Scientist: The target is a PD-(D/E)XK endonuclease-like domain-containing protein, and the binder is a nanobody, numbered sequentially along its chain.

Target: MNLDALRNRDWRKRGRVFEHRDPPLEFEELECDDSGEYRQYTIPDGSRLYSMTSMLGMTSDHTWLDEWRERLGAEAADAETSRCAERGEGVHFSCEHYLNNEPMEKVLEASGNYQWLFKQLKGVLDKRVGVVWVQEIPLYSKSMRVAGRVDLIATWLNENGEWELCVIDFKTSNHVKQKCNIQDYQAQLCGYAKCFYDMFGIKINRLVNIIATEARLEPTIIEFTTRESVPILAQRVKAFHKLLEERA

Starting nanobody: EVQLVESGGGLVQPGGSLTLSCAASGFTVSDDIMAWYRQAPGKKRELVAYIGENGRTIHMDSVKGRFTISRDNAKNSVYLQMNSLRAEDTAVYYCAKWDVAIRMASPSGEYYWGQGTLVTVSS

Computed backbone of the complex, before any changes:
Amino acid sequence: MNLDALRNRDWRKRGRVFEHRDPPLEFEELECDDSGEYRQYTIPDGSRLYSMTSMLGMTSDHTWLDEWRERLGAEAADAETSRCAERGEGVHFSCEHYLNNEPMEKVLEASGNYQWLFKQLKGVLDKRVGVVWVQEIPLYSKSMRVAGRVDLIATWLNENGEWELCVIDFKTSNHVKQKCNIQDYQAQLCGYAKCFYDMFGIKINRLVNIIATEARLEPTIIEFTTRESVPILAQRVKAFHKLLEERA
Amino acid sequence: EVQLVESGGGLVQPGGSLTLSCAASGFTVSDDIMAWYRQAPGKKRELVAYIGENGRTIHMDSVKGRFTISRDNAKNSVYLQMNSLRAEDTAVYYCAKWDVAIRMASPSGEYYWGQGTLVTVSS
Repeated sequence: MNLDALRNRDWRKRGRVFEHRDPPLEFEELECDDSGEYRQYTIPDGSRLYSMTSMLGMTSDHTWLDEWRERLGAEAADAETSRCAERGEGVHFSCEHYLNNEPMEKVLEASGNYQWLFKQLKGVLDKRVGVVWVQEIPLYSKSMRVAGRVDLIATWLNENGEWELCVIDFKTSNHVKQKCNIQDYQAQLCGYAKCFYDMFGIKINRLVNIIATEARLEPTIIEFTTRESVPILAQRVKAFHKLLEERA
Repeated sequence: EVQLVESGGGLVQPGGSLTLSCAASGFTVSDDIMAWYRQAPGKKRELVAYIGENGRTIHMDSVKGRFTISRDNAKNSVYLQMNSLRAEDTAVYYCAKWDVAIRMASPSGEYYWGQGTLVTVSS
């Protein structure tokens, strides 16, 4: 019997142990106000900044979403929205617990009915993540006037067998995504890399979405360089700042 | 060849001050993350402070408000100003270059270390 084949079939019982950066980066938690239309964070100097996702929402065309809701009907659209939110939250917590070396029972409980999607992400985390630097920390940039909470910053094994410091974001999706269709995800990743540079003075050159998809059994991994992503982020930040000036 | 040479250590009374210097060669200090670490007898090496590529400085809680890392790009040097010294600050202090370049051979990255300079805080 092949022991590796047995381990693969019993994936729920076997977890990798992840090395964490020592010493951990120090950070200050940010108070989050989620009560309004757009999420805001209070940063250490007392300023209030909109979240990264709020900036993207304010600068996006929502016509497609409205048309989707009309096609489905309000009740079905609300149900699907709730399902996708539950899926994303559960899989996200499984990834967080797993990277934090928690027992597999706790890890699997978090994703509930979506453990098969977490399995897709676990396979990537096992192979491609090196040393975990930070998980779920608040980041902000006064120059961009945004804040947010990054999923993961860790060293990442690239296609050449080399390690790179990387901003990594977990997503779930109904169908397979392509690089040209996820510019908002790209801007978000780049925004976190910029926030991290502003706060810690450390450049991150690799950006990764790891996407568990319901359309197939394998994950989708979409990678960007920070360099190629800067123009996309800059366009959104410029539009965002113009909106903020109009509100002043 | 990367070289880091620390100087400025010595014996000092509690409450006193010292300035540590780190002269770098083989690279430009403003292109990298530069750090000060220390190692007390019988303890592991621990981070004290670092200065990032953009000049952002971060100090560990144990030294915040007392120690200040700085950089002089013209002299290709990094400094640690240590004020209000305490007995627990006694250690060998090391200058370090963090190699978190785009491509790394190991998942932890690479560190380049100086030889260290001893700081003794004793009455």

What is the site like?

Colleague: It spans a helix carrying target Y197 to F200, the following loop from G201 to K203, strands bearing W133, T155 and E162 to L165, and a loop with R21, P23 and E26. Aromatic and aliphatic side chains lie among charged ones. All the structures and binding effects we discuss are inferred by computation, not observed.

Scientist: With the starting nanobody as the baseline, what do E53I and I58L in CDR2 do alongside P107L in CDR3?

Colleague: They bring a large predicted loss, so the baseline stays. In it, binder E53 hydrogen-bonds backbone to backbone with target G201, I58 grazes the helix, and P107 rests against target G130 and W163. The mutant cannot be placed reliably, leaving the cause unresolved.

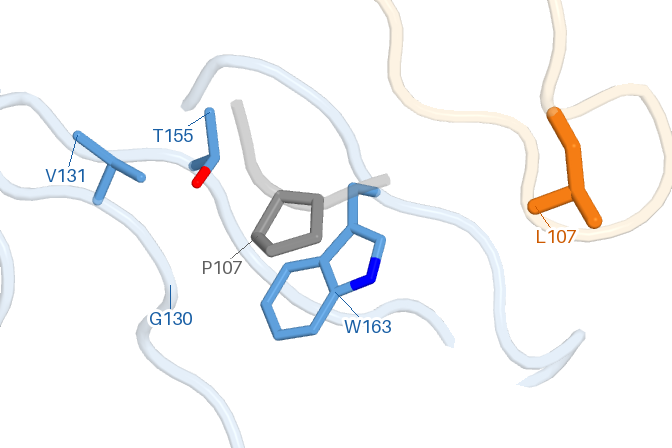
P107L overlaid on the baseline pose near target G130, T155 and W163, with the old side chain gray, the new one orange and target residues blue. Throughout, dashed lines are the polar contacts of just the one model drawn; the discussion ignores those that don't recur across predictions.

Scientist: What about R56K in CDR2 with A105S in CDR3?

Colleague: The modelled interface improves, and this becomes the baseline. Binder K56 still lies against target M199 and F200, without arginine's hydrogen bond to the M199 backbone. Position 105 only brushes target W163 either way. In the framework, M60 gains contact with target P23 and K64 forms a salt bridge with target E26, which may contribute.

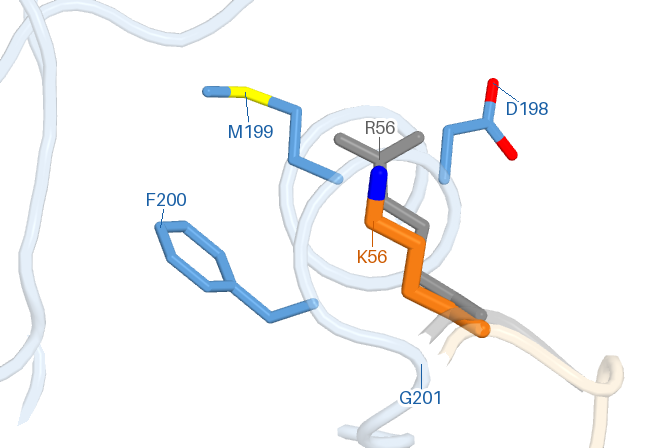
R56K beside target M199 and F200.

Scientist: How do A101G and I102P in CDR3 fare?

Colleague: They give a predicted gain and are carried forward. Both old residues hardly reach the target, and G101 remains peripheral. Binder P102, however, sits against target E164 and hydrogen-bonds through its backbone to target N158, while binder V100 gains packing and a backbone hydrogen bond with target L165. A flexible glycine beside a rigid proline may help the loop fit the strands.

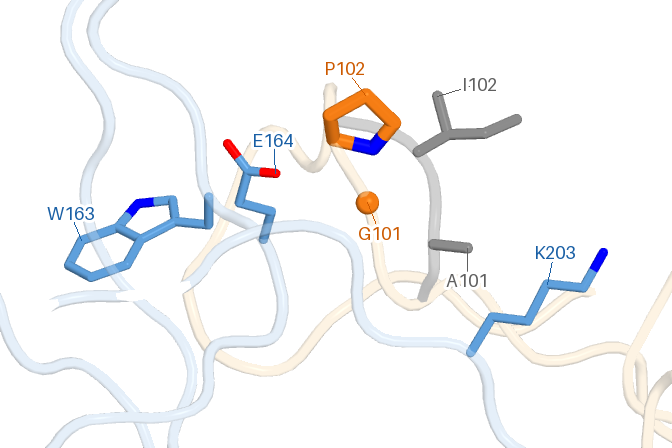
I102P and A101G near target W163, E164 and K203.

Scientist: And W98P with G101P, in the same loop?

Colleague: That pair is strongly disfavored by the calculation and dropped. Binder W98 contacts target R21, W133 and I202 in the baseline, while G101 skims target W163 and E164. No dependable pose emerges for the mutant. Losing the broad aromatic ring, constraining the backbone with more prolines, or both could be responsible.

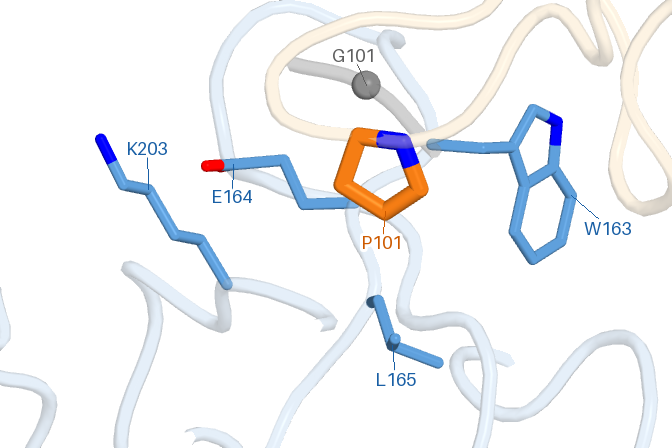
G101P near target W163, E164, L165 and K203.

Scientist: What happens with N54D in CDR2 and M104S in CDR3?

Colleague: The modelled interface deteriorates sharply, so neither is kept. Binder N54 hydrogen-bonds to the backbone of target Y197. D54 still bonds to that residue, but no longer to its backbone, and binder E53 loses its bonds to the target backbone too. Binder M104 lies against target T155, W163 and E164 and pairs with the W163 backbone, whereas the small serine scarcely reaches W163. Either disruption could be costly.

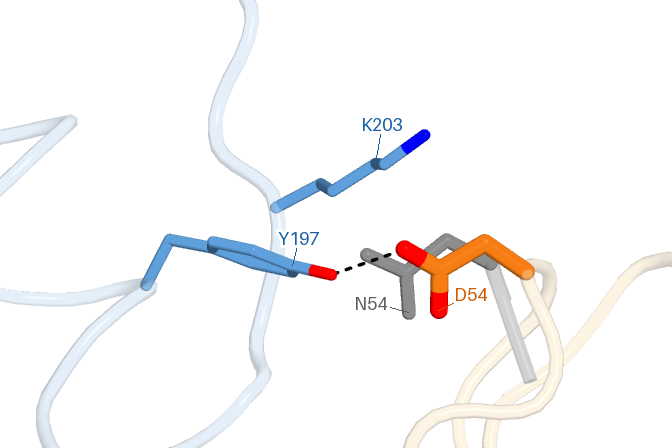
N54D near target Y197 and K203, with the old binder overlaid on the new pose.

Scientist: Suppose the mutations are E53D in CDR2 and V100L in CDR3.

Colleague: The predicted effect is about neutral, and the baseline stands. Binder D53 trades hydrogen bonds to the backbone of target G201 and K203 for a hydrogen bond to Y197 and a salt bridge with K203. Binder L100 keeps target W133 but loses L165, and binder W98 loses W133. The gains and losses may cancel.

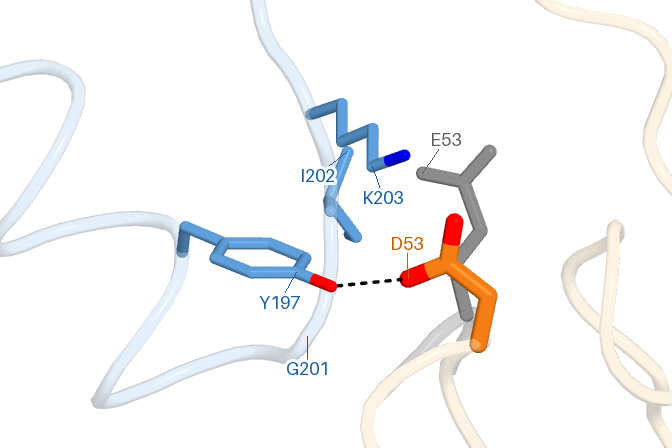
E53D among target Y197, G201, I202 and K203.

Scientist: What of I33L, N54L and S105I, one in each CDR?

Colleague: There is a large predicted loss, and all are discarded. In the baseline, binder I33 meets target I202, N54 bonds to the target Y197 backbone, and S105 is peripheral. Leucine's side chain cannot replace asparagine's hydrogen bond, a plausible cost, but there is no trustworthy mutant pose to check it against.

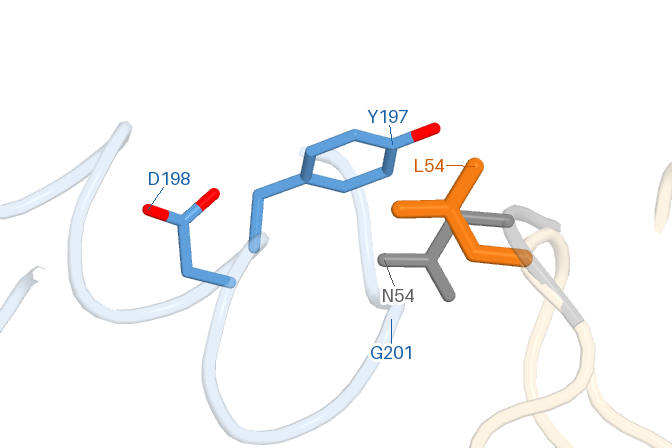
N54L near target Y197, D198 and G201.

Scientist: How about K56V in CDR2 with P107T in CDR3?

Colleague: The predicted effect is strongly negative, so the baseline holds. Binder V56 retains target F200 but loses M199, perhaps because it is too short. T107 preserves proline's contacts with target G130, T155 and W163. Elsewhere, binder V100 loses its packing against target L165, and binder P102 its bond to target N158. CDR3 may sit less well, though either mutation could cause that.

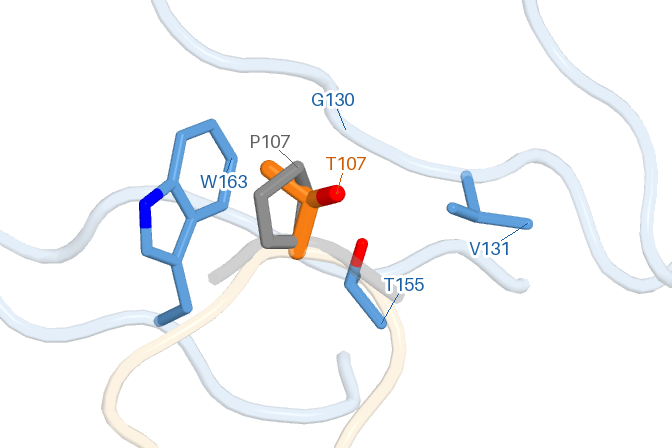
P107T beside target G130, V131, T155 and W163.

Scientist: And N54H with P107F, again in CDR2 and CDR3?

Colleague: This mutant is heavily disfavored by the calculation and set aside. It has no reliable placement on the target. Binder N54 normally fits against target Y197, and P107 against target G130 and W163, so the bulkier rings may crowd either spot.

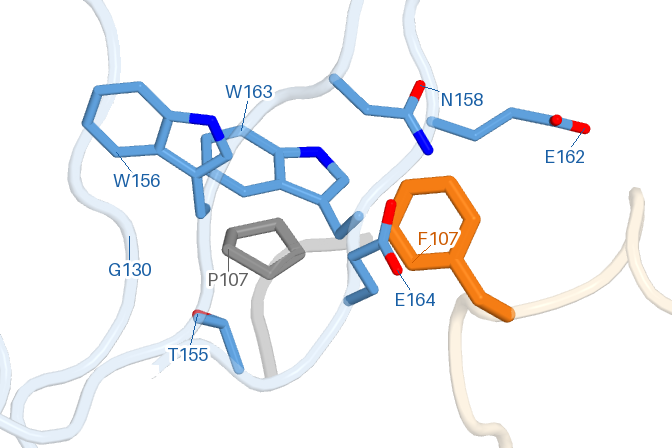
P107F overlaid on the baseline pose near target G130, T155 and W163.

Scientist: What do V100R and S105L do in CDR3?

Colleague: They leave the prediction essentially unchanged and are not adopted. Binder R100 keeps the packing and backbone bond with target L165 and adds a hydrogen bond to the target K203 backbone. That may offset target W133 losing contact with binder positions 98 and 100. L105, like serine, stays at the fringe.

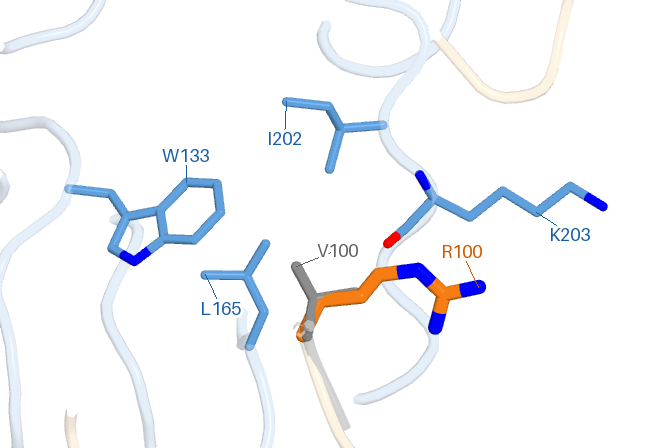
R100 from the V100R mutation near target W133, L165, I202 and K203.

Scientist: What if V100L comes with S106D, also in CDR3?

Colleague: The predicted effect is positive, making this the baseline. Here binder L100 keeps valine's contacts with target W133 and L165, including the backbone bond. D106, like serine, only grazes target W163. Binder N54 adds a hydrogen bond to target Y197 and K56 reaches target G201, although binder W98 loses target R21 and W133. Since V100L is neutral alongside E53D, leucine cannot take the credit alone.

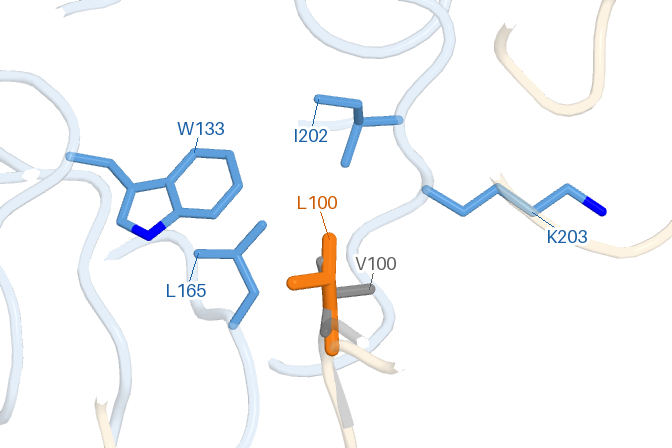
V100L beside target W133, L165, I202 and K203.

Scientist: What comes of D32S and I33V in CDR1, with K56L in CDR2?

Colleague: Together they are favored by the calculation and enter the baseline. Binder position 32 has no lasting target contact before or after, and V33 still meets target I202. L56 covers target M199, F200 and G201 as lysine does, and binder M104 picks up contact with target T155. Leucine may suit the nonpolar helix patch by covering it without a charge, but such similar contacts do not single out a cause.

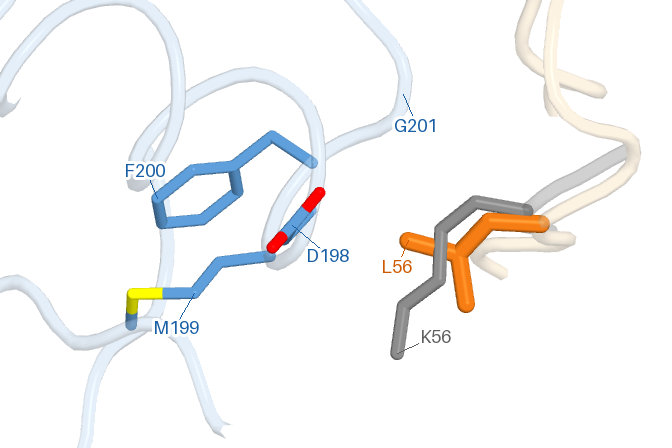
K56L against target M199, F200 and G201.

Scientist: How do W98K and S105T in CDR3 compare?

Colleague: The modelled interface deteriorates greatly, and the baseline is retained. Binder W98 rests on target I202, whereas K98 loses that contact and puts a positive charge near target R21. Binder V33 also loses I202, while position 105 remains marginal. Repulsion and lost hydrophobic packing are the likely explanation.

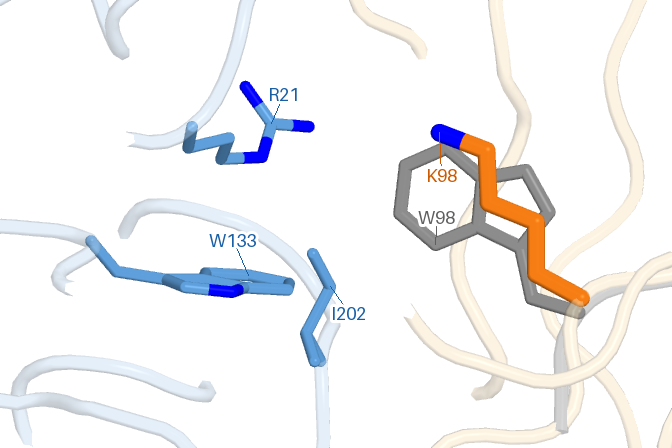
W98K near target R21, W133 and I202.

Scientist: And N54F in CDR2 with S105L in CDR3?

Colleague: A large predicted loss rules them out. No credible pose is found, and phenylalanine's ring cannot make asparagine's hydrogen bond to the target Y197 backbone. Binder S105 hardly meets the target, and S105L is tolerated alongside V100R on an earlier baseline, so suspicion falls mainly on N54F.

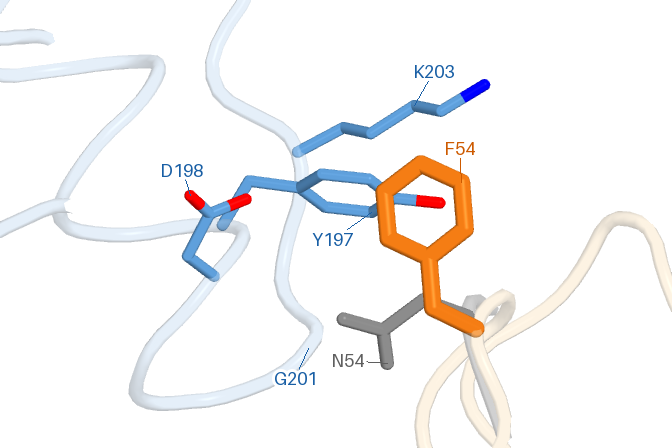
N54F overlaid on the baseline pose near target Y197, D198, G201 and K203.

Scientist: What about I58R in CDR2 with S108T in CDR3?

Colleague: The predicted effect is roughly neutral, so the baseline stays. Binder R58 keeps isoleucine's contact with target F200 and adds a hydrogen bond to the target M199 backbone. T108 settles against target V131, which serine only brushes. These added contacts do not explain the lack of change.

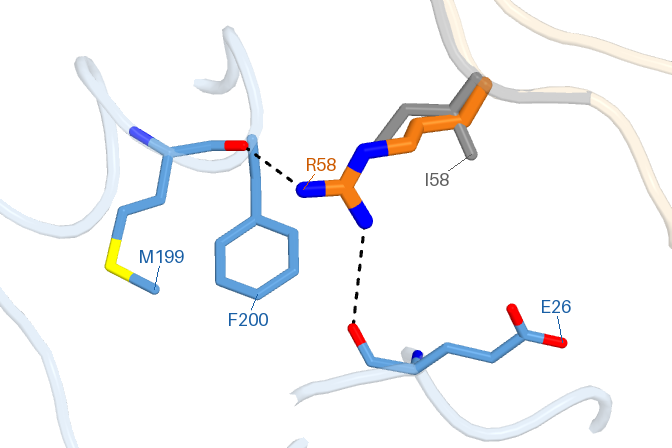
I58R near target E26, M199 and F200.

Scientist: Which design ranks best overall?

Colleague: The one carrying D32S, I33V, R56L, V100L, A101G, I102P, A105S and S106D. It shows a large predicted gain over the start, and its interface is modelled with confidence.

Final nanobody: EVQLVESGGGLVQPGGSLTLSCAASGFTVSDSVMAWYRQAPGKKRELVAYIGENGLTIHMDSVKGRFTISRDNAKNSVYLQMNSLRAEDTAVYYCAKWDLGPRMSDPSGEYYWGQGTLVTVSS

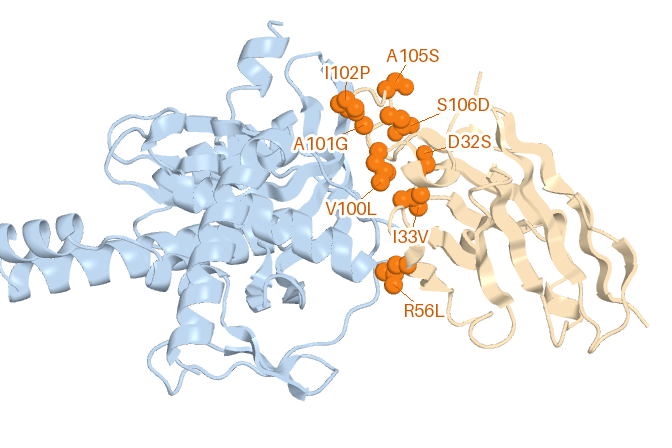
The whole final complex, with the target pale blue, the binder pale orange and side chains that differ from the start as orange spheres.

Scientist: So what does this target want from a binder?

Colleague: The predictions favor nonpolar packing combined with hydrogen bonds to the target backbone. Along the helix and its following loop, binder N54, Y50 and E53 bond to the backbone of target Y197, F200 and G201, respectively. Leucine suits binder position 56, over target M199 and F200, while an aliphatic residue at 33 and tryptophan at 98 cover target I202.

On the strands, they favor leucine or valine at binder position 100 against target W133 and L165, glycine and proline at 101 and 102, and a long methionine at 104 and compact proline at 107 around target W163. Binder positions 58, 100, 105 and 108 appear to allow some variety.

They argue against replacing binder N54 or P107, shrinking M104, putting valine at 56, or placing proline or a positive charge at 98. Each of those mutations comes with others, so the individual warnings remain inferences, with the most consistent support for keeping asparagine at 54 and proline at 107.